# Design review: a minibinder against an Enterobacterales phage repressor

The binder covers a surface of an Enterobacterales phage repressor where strands, loops and short helical segments place aromatic and aliphatic side chains beside several glutamates. All structures and outcomes here are computational predictions, with no experimental measurement behind them.

Target sequence: MKEMSERIKQRRLELKMTQQALAKKAGVNRVTVTGWEKGDYQPNGANLQALASALETSPIWLVDGKEDPISNVSFLKFNRSSGEYPLISWVSAGNWSEAVEPYHRKSIDTWYETTVHCSEESFWLEVKGDSMTSPSGLSIPEGMIILVDPAVEVVSGKLVVAKLESENEVTFKQYIVDAGNHYLKPLNPQYRLIPINGNCKIVGVVVDAKIAHLP

Starting binder, 94 residues: SPADEEARRAFMERLRELRAKAERGEITPGNAGMRAIRLFLMFRHRAPGEPELADRLLPIIKELIEENAAARNEEEKRQVVLRAADRLLEAASQ

Predicted starting complex, target first:
């Protein structure tokens, strides 16, 4: 059984926090954190709960802990990260100035939640047109909202939002690599593949889709 | 508040990861810059009790946009993004 003092220090270092930062987050002074990590004394009930919260873990893990580094931390951290994300315009998705325009000072008006784990950079777009509408298989018709995560690695088969630099246009397509050639593929067979010739920047991978308002 | 402090920490952590990827060439400067902007906007939303910090970060974001537009090539754009990330991290650590 590892000592509680060792679990406190190990967890702090995993979260890349200084003793001062942990003290501030736990509502104690740094000397108290130093004493806890040296094993000079142990957190009492209220301090134990504050410390567990600050270390993004449970009091039970701190007190009784087994050497399982992955169990409780992910739950608290991911629940915060998977909350609500803004609905933005297609122009804002592909244009830096539009993303920062004065409207950001007046909160973005529409936010939707997701249970999908995604990055803080994620955002929703409303699908326009029917290029991703398919009579069979996967179909994401106009009016649905899609959650775009810029931090997800792009691989063949993923649905993506991409900026076509030559058109100054942002589009929603399937990313396909075939025999070394890269394409943006509409799911609607009435539309043609768009070859990627270095004139395209992937904005992000679509990780969620839903109907925002049922009729 | 604890929620504000957590949002600040998350912003810094994600920004450090972004900077490292941009430095290694794992993402384009354009992608890195746009993601930095979105990280700032999410921080502002999730930490409404930190308006003074948000006000200190915003000029850095605006300069990033201006300097990227003025940059002549991808390497200059990369240096613009790396400098902006460093400035954002320094401002947020205070």

Binder helix 2 initially supplies most of the interface, reaching the target's Trp96, Trp111, Phe123 and acidic pair Glu120 and Glu121. Helix 3 rests against target Trp96 and Val100. Each round mutates the incumbent, the best design so far, and is judged against it.

## Round 1: Gly30Asp/Arg38Leu

Gly30Asp/Arg38Leu is predicted to render the binder far more potent than the starting design, and the variant becomes the incumbent. Where glycine only grazes target Trp96, Asp30 makes a backbone hydrogen bond to it and a salt bridge to target Lys201. Leu38 gives up arginine's hydrogen bonds to the target backbone at Ser92 and Ala93 but still packs against Glu121 and Phe123. The pose shifts too, and this round cannot apportion credit.

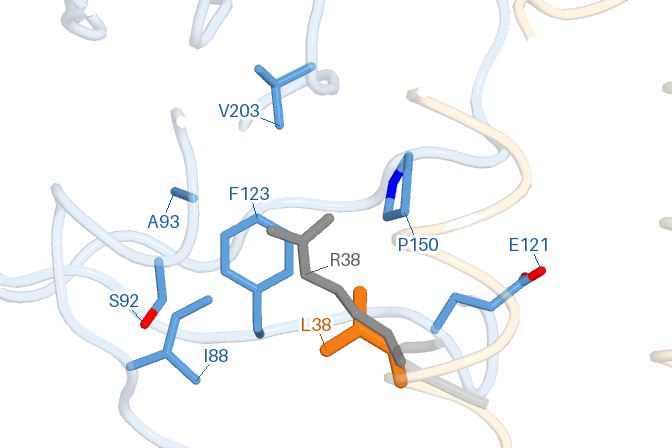
Arg38Leu, with the old side chain gray, the new one orange and target residues, including Ser92, Ala93, Glu121 and Phe123, blue. Throughout, dashed lines are the polar contacts of just the one model drawn; some don't hold up in repeat predictions, and the text doesn't count them.

## Round 2: Leu41Ser

The short version for Leu41Ser: worse predicted binding, so leucine stays. Leu41, on helix 2, lies against target Tyr103 and Ile108, which serine scarcely reaches. The small polar side chain probably leaves that hydrophobic surface poorly covered.

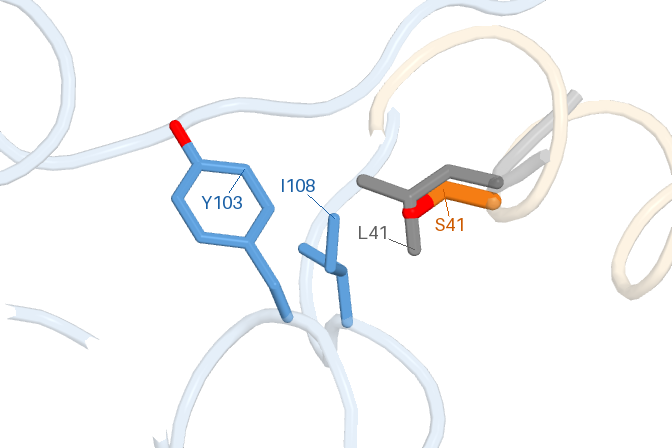
Leu41Ser beside target Tyr103 and Ile108.

## Round 3: Leu38Lys/Leu39Pro

Against the target, Leu38Lys/Leu39Pro makes for a far worse predicted binder and is dropped. In the incumbent both leucines contact target Glu121, and Leu38 also meets target Phe123. The variant cannot be placed reliably. Burying a charge and disrupting helix 2 with proline are both plausible causes.

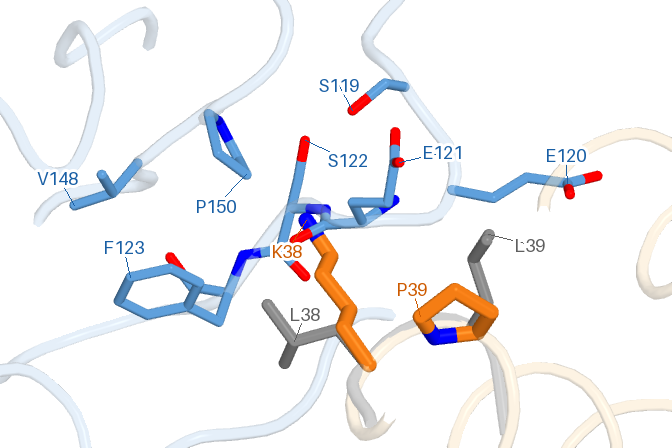
Leu38Lys/Leu39Pro overlaid on the incumbent's pose, near target Glu120, Glu121 and Phe123.

## Round 4: Gly33Phe

Gly33Phe is expected to make the binder more potent and is carried forward. On helix 2, phenylalanine packs against target Trp96, which glycine hardly contacts. Binder Asn31 and Arg44 gain hydrogen bonds to the target backbone at Pro150 and Val100, respectively, while binder Leu41 trades target Tyr103 for Val100. Added nonpolar bulk or a steadier helix could account for the gain.

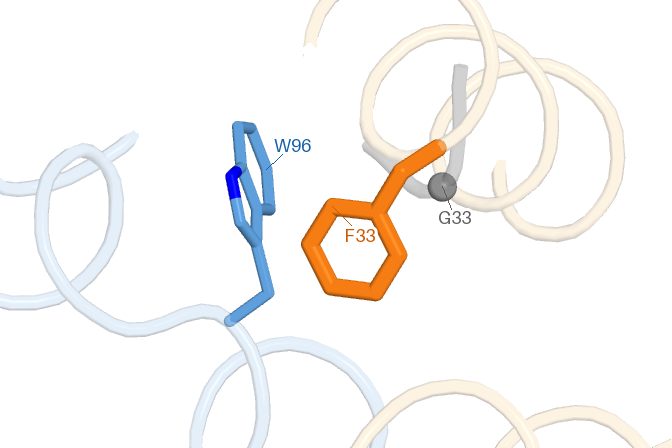
Gly33Phe beside target Trp96.

## Round 5: Asn31Trp/Arg46Asn

The short version for Asn31Trp/Arg46Asn: far worse computed binding, and the incumbent stands. Trp31 exchanges the hydrogen bond to target Pro150 for packing against Val203, while Asn46 loses arginine's salt bridge to target Glu120. The pose shifts and binder Met34 leaves target Pro150 and Val203. Changing both ends of helix 2 may unseat it.

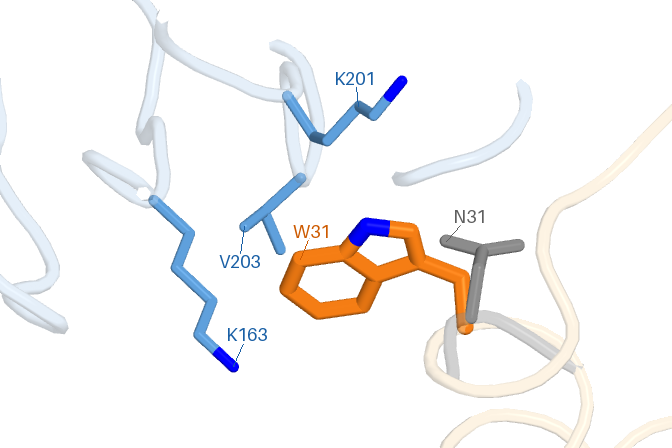
Asn31Trp near target Lys163, Lys201 and Val203, with the old binder overlaid on the new pose.

## Round 6: Ile37Met/Met42Phe

Ile37Met/Met42Phe makes for a much poorer binder in the prediction, and neither mutation is kept. Position 37 retains its contact with target Trp96. Phe42 keeps target Tyr85 but leaves Trp111 for Ser82 and Glu120, and binder Arg46 loses its salt bridge. A rigid ring may fit here less well than flexible methionine, though its effect is not isolated.

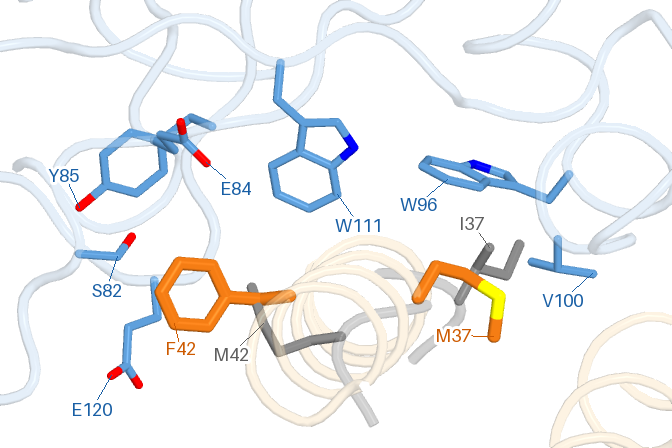
Ile37Met/Met42Phe among target Tyr85, Trp96, Trp111 and Glu120.

## Round 7: Ile61Val/Lys62His

Ile61Val/Lys62His is predicted to leave the binder about as potent as the incumbent, which stays. On helix 3, the smaller Val61 still reaches target Val100. His62 replaces a salt bridge to target Glu101 with packing against Pro102, suggesting that the bridge is dispensable or its loss is offset.

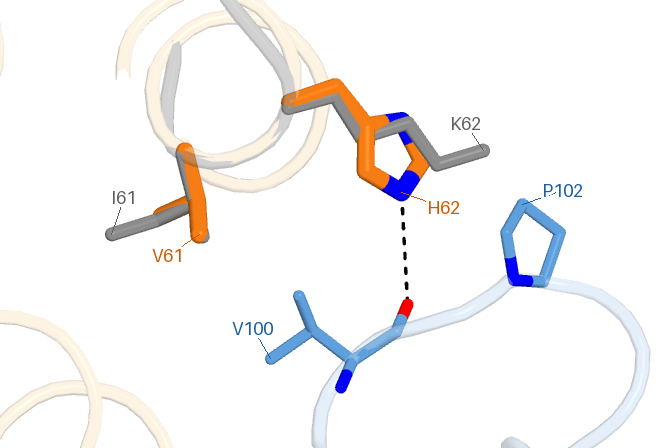
Ile61Val/Lys62His near target Val100 and Pro102, with the old binder overlaid on the new pose.

## Round 8: Leu38Arg

In short, Leu38Arg gives far worse predicted binding, so leucine remains. Leu38 now sits against target Trp96, Glu121 and Phe123, and restoring arginine leaves no dependable pose. This single reversal suggests that the largely aromatic site prefers a nonpolar occupant, despite the neighboring glutamate.

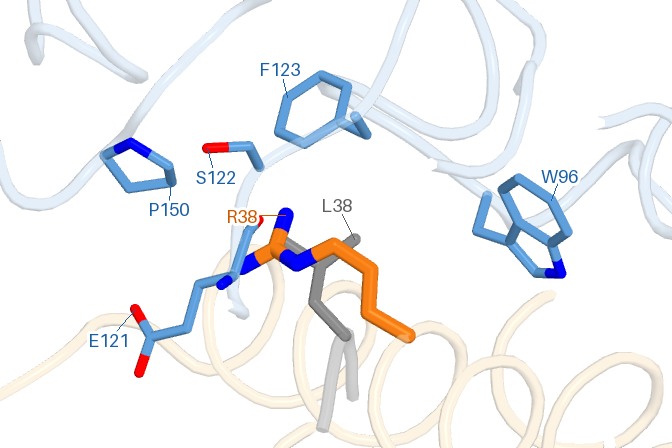
Leu38Arg among target Trp96, Glu121 and Phe123.

## Round 9: Leu38Val/Lys62Met

Against the target, Leu38Val/Lys62Met makes for a worse modelled binder and is set aside. Val38 no longer reaches target Phe123, which binder Met34 now contacts. Met62 swaps the salt bridge to target Glu101 for packing against Ser97. Since round 7 tolerates losing that bridge, the shorter valine is the likelier cause.

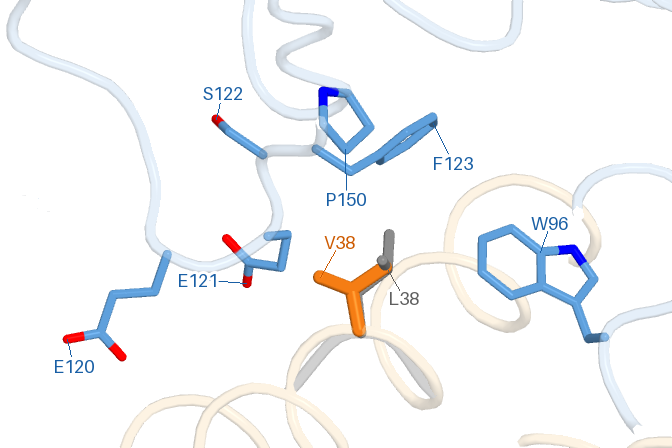
Leu38Val beside target Trp96, Glu121 and Phe123.

## Round 10: Arg35Glu/Glu74Lys

Arg35Glu/Glu74Lys is expected to render the binder far less potent, and the incumbent holds. Arg35 on helix 2 pairs with target Glu121 and packs against Pro150 and Ala151, while Glu74 on binder helix 4 pairs with target Lys201. Both reversals could turn attraction into repulsion, but the variant's placement is too uncertain to show it.

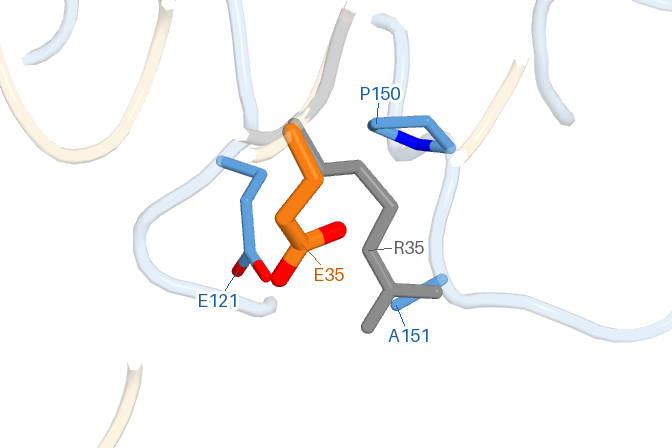
Arg35Glu overlaid on the incumbent's pose, near target Glu121, Pro150 and Ala151.

## Round 11: Asn31Thr/Met42Arg

The short version for Asn31Thr/Met42Arg: much worse predicted binding, and neither is retained. Thr31 loses the hydrogen bond to target Pro150. Arg42 keeps target Trp111 but trades Tyr85 packing for hydrogen bonds to the Glu84 and Glu120 backbones, while binder Arg46 loses its salt bridge. The new bonds apparently fail to repay the losses.

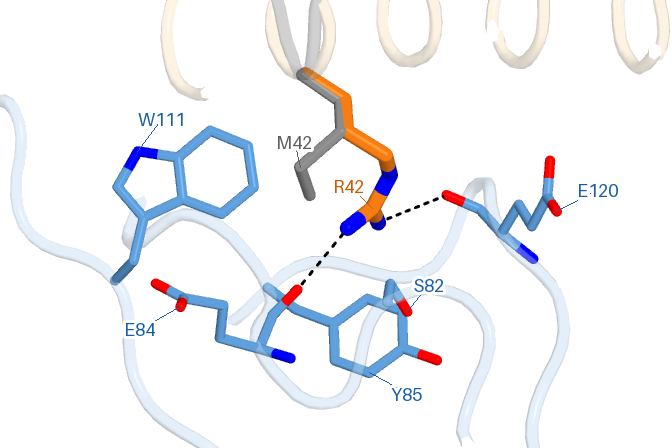
Met42Arg near target Glu84, Tyr85, Trp111 and Glu120, with the old binder overlaid on the new pose.

## Round 12: Phe33Met

Phe33Met makes for an essentially unchanged binder in the prediction, so phenylalanine stays. Met33 lacks the ring's packing against target Trp96 and has no steady contact of its own. The hydrogen bonds gained in round 4 disappear too, so contacts do not explain the tie. Perhaps what matters is replacing glycine with a better helix former.

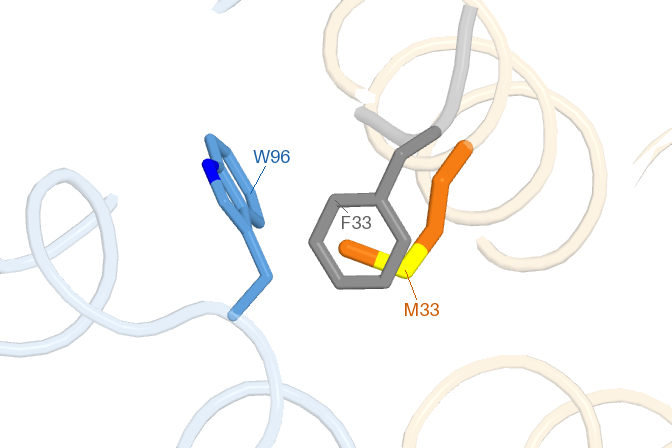
Phe33Met beside target Trp96.

## Round 13: Arg14Pro/Asp30Leu

Arg14Pro/Asp30Leu is computed to make the binder far less potent and is discarded. Position 14 only brushes target Glu120 before and after. Leu30 packs against target Lys201, which aspartate contacts only lightly in this incumbent, and binder Asn31 and Met34 lose hold of target Pro150. Proline may also disturb helix 1, a cost that contacts would not reveal.

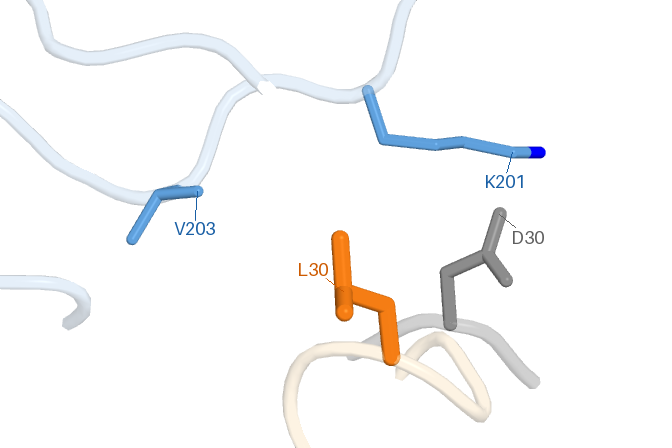
Asp30Leu beside target Lys201 and Val203.

## Round 14: Arg35Tyr/Leu41Ile

In brief, Arg35Tyr/Leu41Ile gives far worse modelled binding, and the incumbent remains. Tyr35 hydrogen-bonds to target Glu120 but loses arginine's salt bridge to Glu121 and packing against Pro150 and Ala151. As the pose shifts, position 41 moves from target Val100 and Ile108 to Tyr103 and Trp111. Either the lost charge or isoleucine's different branching could be responsible.

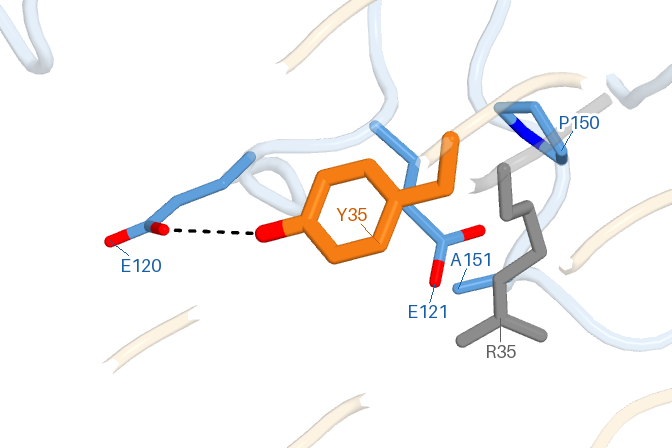
Arg35Tyr among target Glu120, Glu121, Pro150 and Ala151.

## Round 15: Ala10Arg/Asn68Phe

Against the target, Ala10Arg/Asn68Phe makes for a better predicted binder, and both mutations are carried forward. From helix 1, Arg10 forms a salt bridge with target Glu120, which alanine scarcely reaches. Position 68, on helix 3, has no persistent target contact before or after. The bridge is the visible explanation, but an indirect contribution from Phe68 remains possible.

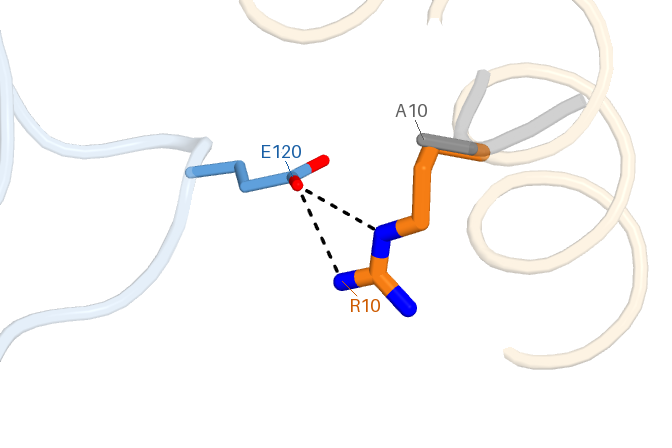
Ala10Arg beside target Glu120.

## Round 16: Asn31Phe

Asn31Phe is predicted to render the binder far less potent, so asparagine stays. The ring gives up the hydrogen bond to target Pro150 and lies against Lys201, Ile202 and Val203. Binder Arg35 and Leu38 lose contact with target Ala151 and Trp96, respectively. Because round 12 loses the same hydrogen bond harmlessly, disturbed packing may matter more.

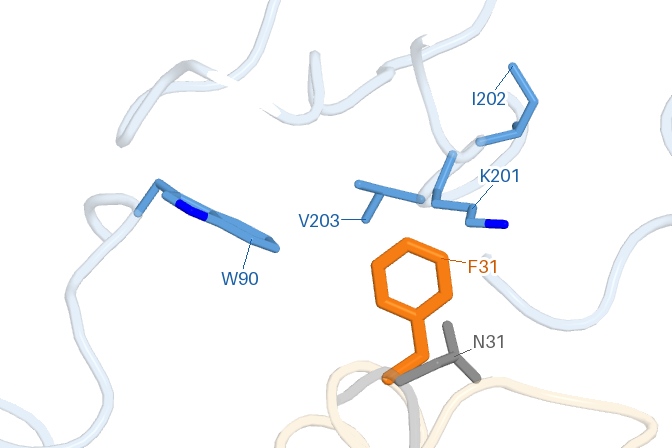
Asn31Phe near target Lys201, Ile202 and Val203, with the old binder overlaid on the new pose.

## Round 17: Asp30Leu/Leu38Phe

The short version for Asp30Leu/Leu38Phe: worse expected binding, and the pair is dropped. Leu30 still packs against target Lys201 but cannot form the salt bridge aspartate makes in this incumbent. Phe38 keeps leucine's partners and adds target Ile88. The lost charge, or crowding by the ring, may outweigh that addition.

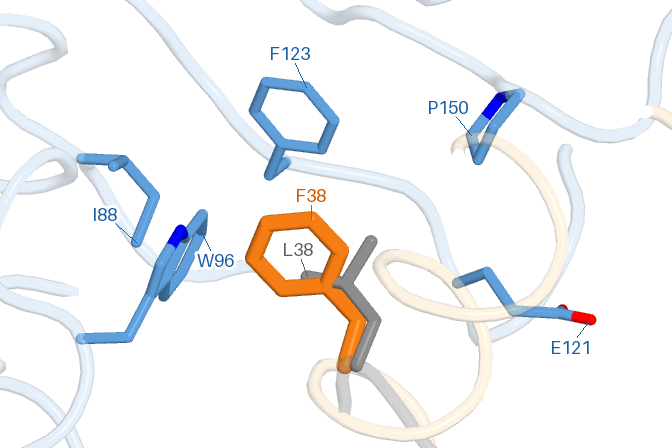
Leu38Phe among target Ile88, Trp96, Glu121 and Phe123.

## Round 18: Leu38Val/Lys77Gln

Leu38Val/Lys77Gln makes for a worse computed binder and is not kept. On helix 4, Gln77 removes a positive charge near target Lys201, but binder Glu74 loses its salt bridge to that lysine. Val38 again falls short of target Phe123, supporting the inference that valine is too small.

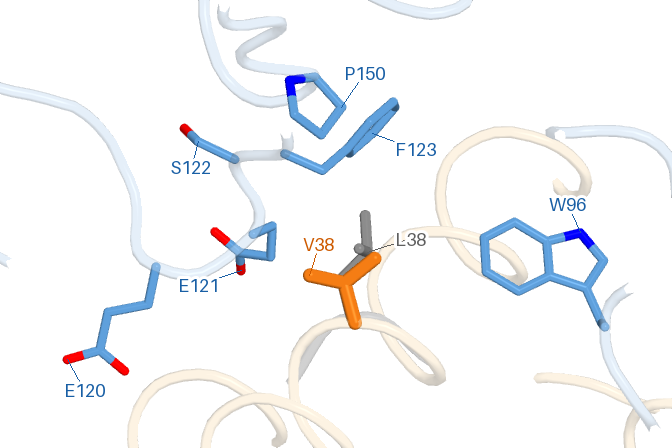
Leu38Val near target Trp96, Phe123 and Pro150.

## The best design: Ala10Arg/Gly30Asp/Gly33Phe/Arg38Leu/Asn68Phe

The round 15 variant ranks highest, with far better predicted binding than the start and a confidently modelled interface.

Final sequence: SPADEEARRRFMERLRELRAKAERGEITPDNAFMRAILLFLMFRHRAPGEPELADRLLPIIKELIEEFAAARNEEEKRQVVLRAADRLLEAASQ

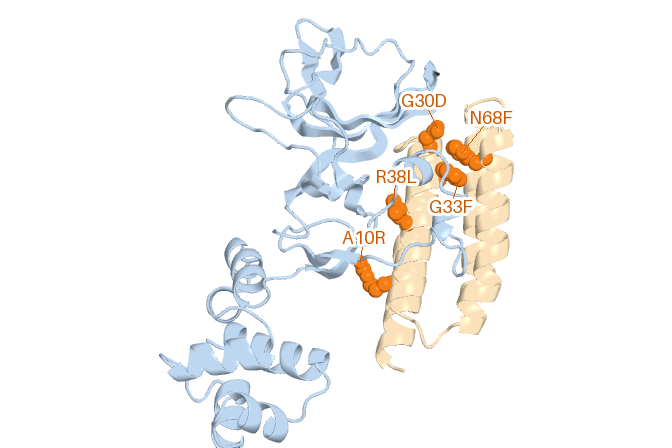
The whole final complex, with the target pale blue, the binder pale orange and side chains that differ from the start as orange spheres.

## What this target wants from a binder

The predictions favor a hydrophobic face on binder helix 2. The clearest preference is for Leu38, against target Trp96 and Phe123. Arginine there is strongly disfavored, and valine and phenylalanine lose ground in paired mutations. Binder Leu41 outperforms serine, while Met34, Ile37 and Ile65 help cover target Trp96. Flexible Met42 appears to suit target Tyr85 and Trp111. At binder position 33, phenylalanine beats glycine, and methionine serves about as well as phenylalanine.

Around that face, the favored design has complementary charges: binder Arg10 and Arg46 toward target Glu120, binder Arg14 and Arg35 toward target Glu121, and binder Asp30 and Glu74 toward target Lys201. None of these is tested alone. Binder position 31 does best as a small, polar asparagine, whereas positions 61 and 62 allow some variation.

The predictions argue against aromatic bulk at binder position 31 and positive charge at 38 and, less directly, against helical prolines and reversed salt bridges. An added contact offers little expected benefit when it displaces the packing around it.